# Minibinder variants against Cellvibrio 6-phosphogluconolactonase

The target is 6-phosphogluconolactonase from Cellvibrio.

Target sequence: MSMAGVSCYATSVIYVANADAKKISVFTLSESSGLVNLLQTLPVDGAIMPMALAPNKKILYAAIRSIPYHLVVLDVDPTSGRLALRAKVPLVDNMANISIDHSGHYLFAASYSGNSISVHTLDTQGIPLPNVQVLSTGSHPHQISAGPDNQFVYVSLLGDDRVDYFRLNSEESITDVLQPILTPAVTLPSGSGPRHFVFSAKGNFLYVLNELSGYVQVYARRATDGSLAFVEHHQLMNGVKPWAADIHLTPQGDFLYASERATSRLYGYRINSKNGRLNPIGSWETEAQPRAFTISPDGRFLVVAGQLSHRISIYAIHPLTGALQLLSSHKTGKNPAWVNMVNLSSSDH

Starting minibinder: MEGLSLEEQRKVTLKEVKEAIEDLKKNPENFGKFSKFMAKVMKEFSKKDKEFFKKLKKIHKRVFAEYAKKYGGMDEGVEEVLKKV

Every structure and effect on binding described here comes from computation, with no experiment behind it.

## Helix 2 and the target's loops

Q: Binder G32, in helix 2, only grazes target V92. What does G32W do?

A: The variant ranks lower, so the start remains the working design. The model cannot place it reliably, perhaps because tryptophan has no room where glycine fits.

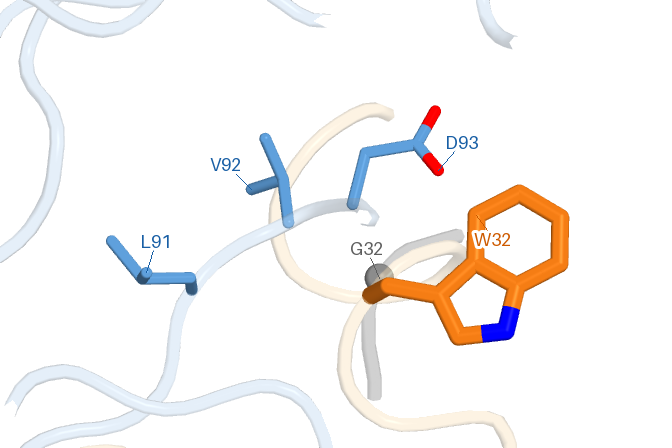
G32W beside target L91, V92 and D93, with the old residue gray, the new one orange and the target's residues blue. Each close-up shows one of several predicted models, with close polar atoms joined by dashes; some don't hold up in repeat predictions, and the text doesn't count them.

Q: Binder F31 rests on target P90. How does F31Y fare?

A: It is predicted to bind better and is kept. Y31 touches both P90 and L91, and binder F64 gains target P128. Tyrosine probably preserves the favorable fit of ring against proline while reaching further.

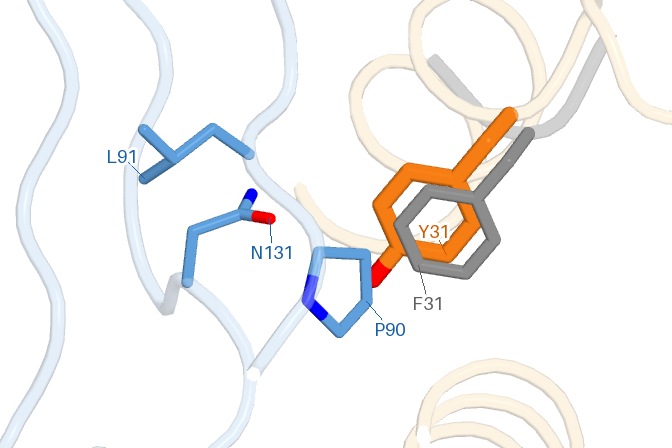
F31Y with target P90, L91 and N131.

Q: Binder S35 hydrogen-bonds to target N131, and binder H60, in helix 3, lies against target P130. What follows from S35L with H60M?

A: The pair scores far below the working design and is dropped. No dependable bound structure emerges. Leucine cannot make serine's side-chain hydrogen bond, a plausible cost, but either edit could be responsible.

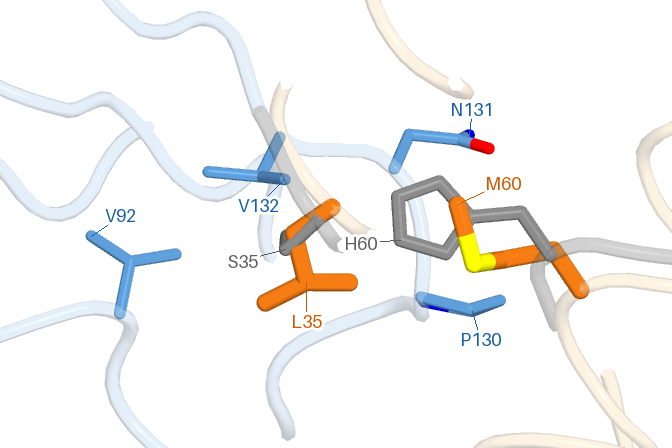
S35L and H60M with target V92, P130, N131 and V132.

Q: Binder K43 brushes target T175 and D176, while binder loop residue E76 has no lasting contact. What about K43H with E76L?

A: By the model, binding is more likely, and both edits carry forward. H43 sits against T175 and hydrogen-bonds to it, L76 still has no stable partner, and binder K36 loses target V92. The hydrogen bond may explain the gain, though this step does not separate the edits.

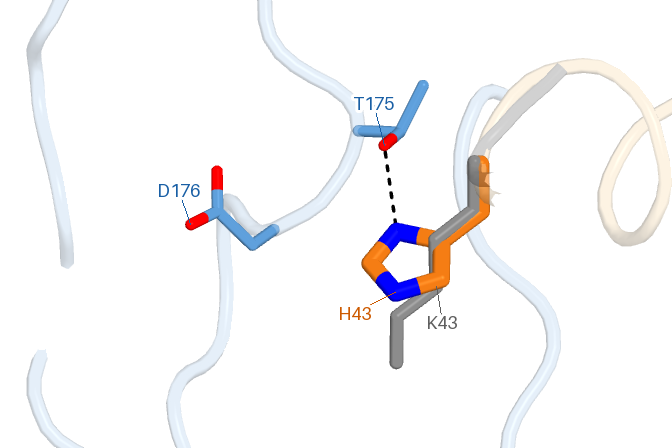
K43H with target T175 and D176.

## Around target P90 and P130

Q: Binder K61, in helix 3, contacts target P130. What is the effect of K61I?

A: It ranks higher and joins the working design. I61 stays on P130, while binder Y71 gains target V89 and binder V81 gains target L129. A branched, nonpolar side chain probably suits the proline better than flexible, charged lysine.

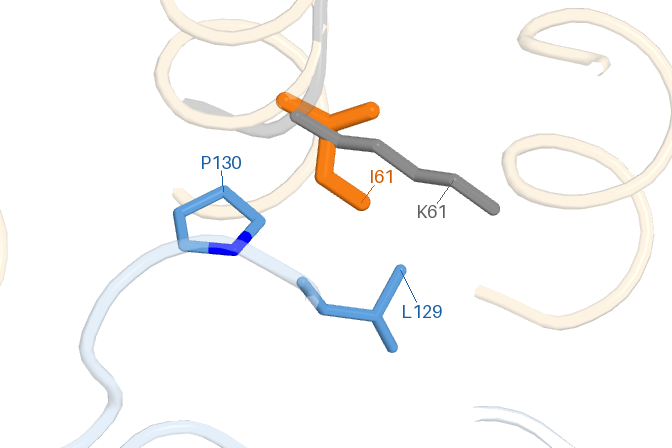
K61I with target L129 and P130.

Q: Binder Y31 covers target P90 and L91, and binder A68, in helix 3, touches target V89. How do Y31Q and A68L perform together?

A: The variant is predicted to bind worse, and neither edit stays. Q31 keeps only P90, L68 remains on V89, and binder S35 loses its hydrogen bond to target N131, although contacts form elsewhere. Losing the aromatic ring may be the cost, but leucine's bulk could also contribute.

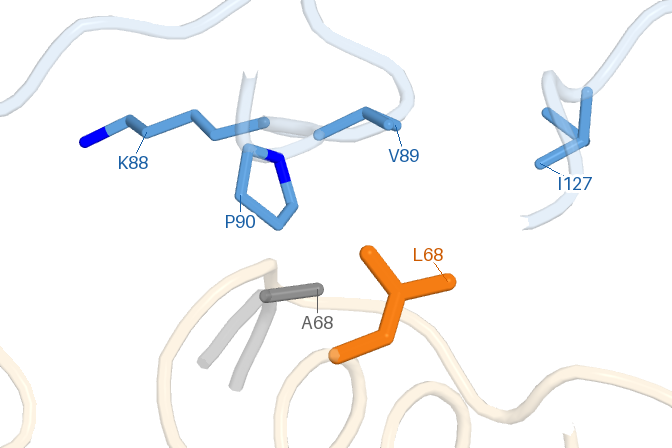
A68L with target K88, V89, P90 and I127.

Q: Binder H60 leans on target P130. What does H60Y do alone?

A: It scores below the working design and is set aside. Y60 keeps P130 and adds a hydrogen bond to the backbone of target N131, but binder A68 and Y71 both lose target V89. The larger ring may shift helix 3, costing more than the bond returns.

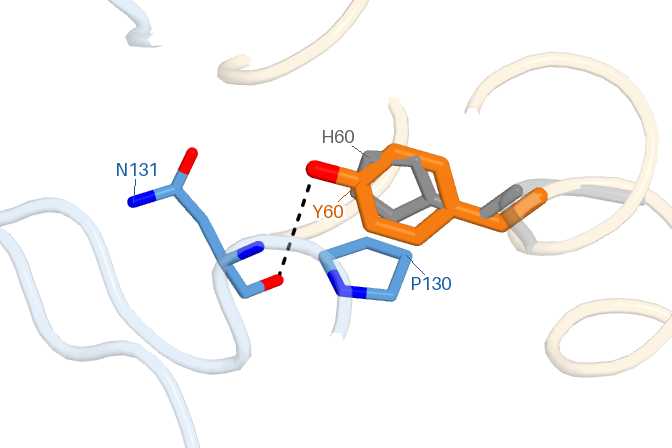
H60Y with target P130 and N131.

Q: Binder loop residue M74 touches target A87. What if M74I accompanies H60Y, the edit facing target P130?

A: This step ranks lower than the working design, which stands. I74 reaches target L85 as well as A87, and Y60 stays on P130, but the same V89 contacts disappear. The added packing apparently cannot offset the tyrosine.

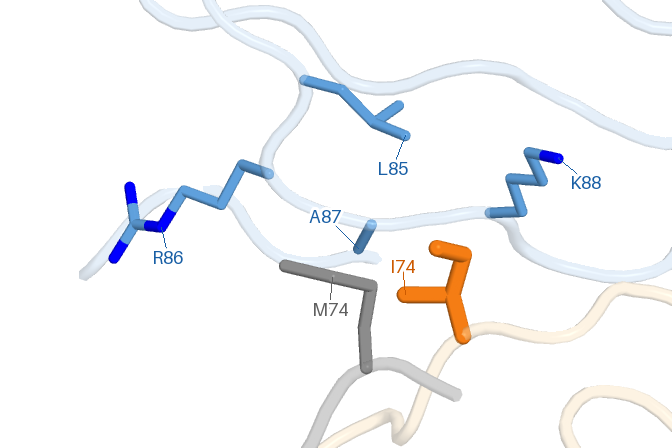
M74I with target L85, R86, A87 and K88.

## Helix 2's contact face

Q: Binder K36 forms a salt bridge with target D93 and touches V134. How does K36W compare?

A: The model finds it less likely to bind, so lysine stays. W36 spreads over target V92, S116, V134, L135 and S136, but the salt bridge is gone and binder A68 leaves target V89. The bulky ring may disturb the binder's seating despite touching more surface.

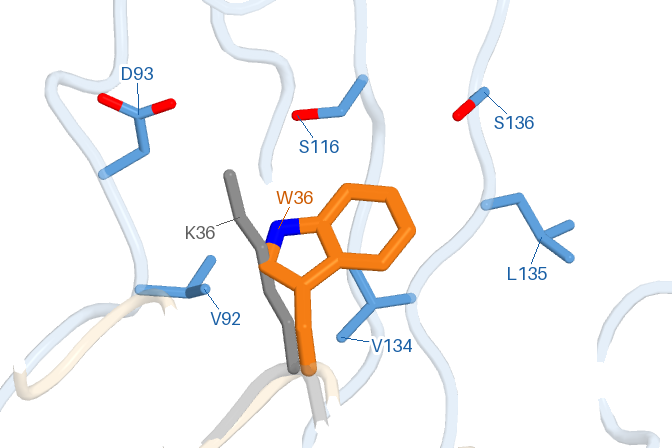
K36W with target V92, D93, S116, V134, L135 and S136.

Q: Binder H43 hydrogen-bonds to target T175, and binder H60 meets target P130. What comes of H43K with H60Y?

A: Predicted binding is far worse, and both are discarded. K43 scarcely reaches T175, Y60 again bonds to the backbone of target N131, and helix 3 loses some packing. Since H60Y alone costs less, the bond and packing of H43 probably matter.

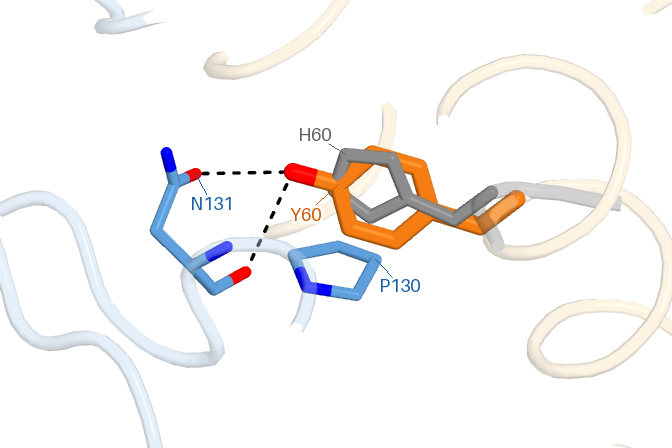
H60Y with target P130 and N131.

Q: Binder Y31 lies across target P90 and L91. Where does Y31V rank?

A: It ranks far lower, so tyrosine remains. V31 reaches only P90, binder F64 loses target P128 and L129, and binder A68 loses target V89. The aromatic ring seems to support neighboring contacts in a way that short valine cannot.

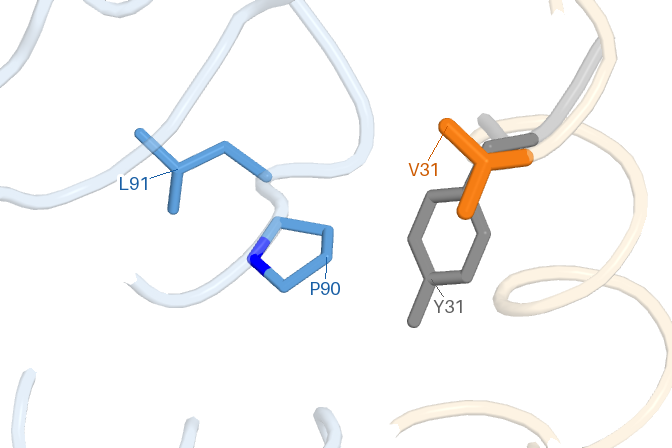
Y31V with target P90 and L91.

## Helix 3 and the interface edges

Q: Binder K57 and G72, both in helix 3, make no sustained target contact. What happens with K57R and G72L?

A: The pair scores above the working design and replaces it. R57 touches target I174, while L72 settles among target P68, H70, K88, V89 and P90. Binder Y71 gives up P68 and H70. Leucine plausibly fills a largely nonpolar patch that glycine cannot reach, though this step alone cannot assign credit.

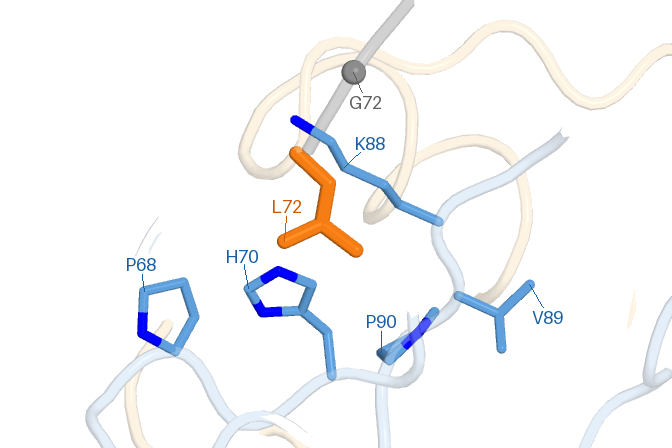
G72L with target P68, H70, K88, V89 and P90, the old binder laid onto the new pose.

Q: Binder R57 now rests on target I174. What does the reversal R57K do?

A: It ranks about level, and the working design keeps R57. K57 loses I174, and binder H43 and S46 lose hydrogen bonds to target D176 and T175, respectively. These contacts appear dispensable, pointing to G72L as the source of the previous gain.

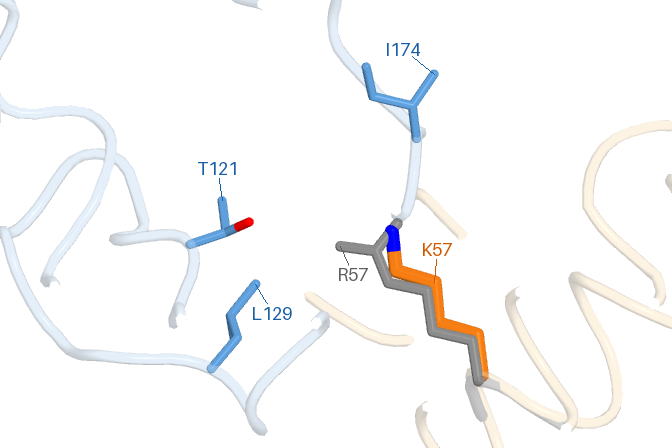
R57K with target T121, L129 and I174.

Q: Binder H43 hydrogen-bonds to both target T175 and D176 in the working design. How does H43N fare?

A: Predicted binding is essentially unchanged, and H43 stays. N43 retains the bond and packing with T175, though not the D176 bond. A compact polar partner for T175 seems sufficient.

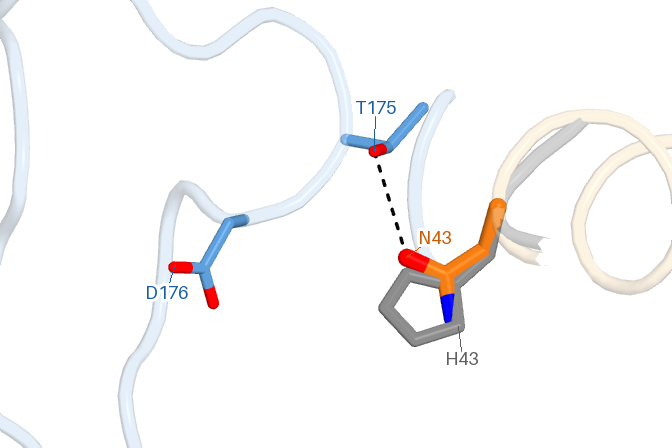
H43N with target T175 and D176.

Q: Binder V81, in helix 4, touches target L129. What follows from V81A?

A: It scores about the same and is not adopted. A81 still reaches L129, while binder R57 moves from target I174 to P130. Valine's extra bulk appears to add little here.

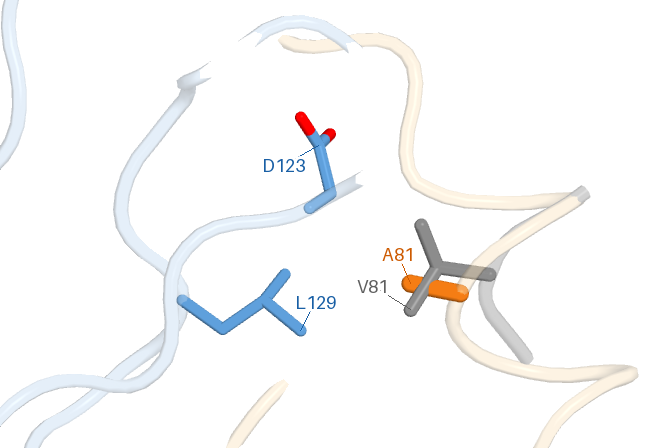
V81A with target D123 and L129.

Q: Binder K36 now contacts only target V134. What does the charge reversal K36D do?

A: By the model, binding is about as likely as before, and K36 is retained. D36 also touches V134. With the salt bridge to target D93 already absent, charge here probably matters little.

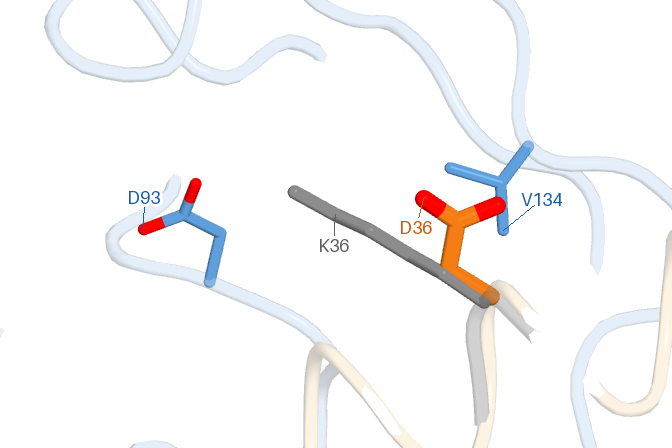
K36D with target D93 and V134.

## The whole interface

The best design carries F31Y, K43H, K57R, K61I, G72L and E76L. It is predicted to bind far better than the start, with a confidently modelled interface.

Final sequence: MEGLSLEEQRKVTLKEVKEAIEDLKKNPENYGKFSKFMAKVMHEFSKKDKEFFKKLRKIHIRVFAEYAKKYLGMDLGVEEVLKKV

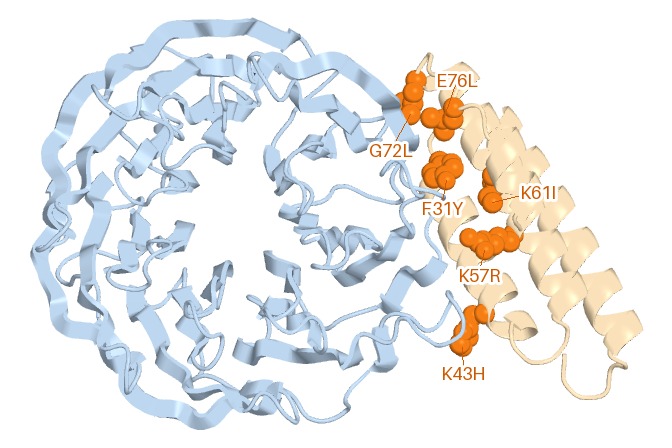
The final complex, with the target pale blue, the binder pale orange and side chains that differ from the start as orange spheres.

The predictions favor nonpolar packing around target P90 and P130. On the binder, that means tyrosine at 31, isoleucine at 61 and leucine at 72, around the unedited F64, which spans both prolines. They also favor a compact hydrogen-bonding residue, histidine or asparagine, at binder position 43, facing target T175. Binder S35 and H60 are best left in place, although S35 is never tested alone. Positions 57, 81 and 36 tolerate lysine, alanine and aspartate, respectively.

The model disfavors tryptophan at binder position 32 or 36, tyrosine at 60 and loss of the ring at 31. Extra contacts from a larger side chain do not by themselves improve predicted binding.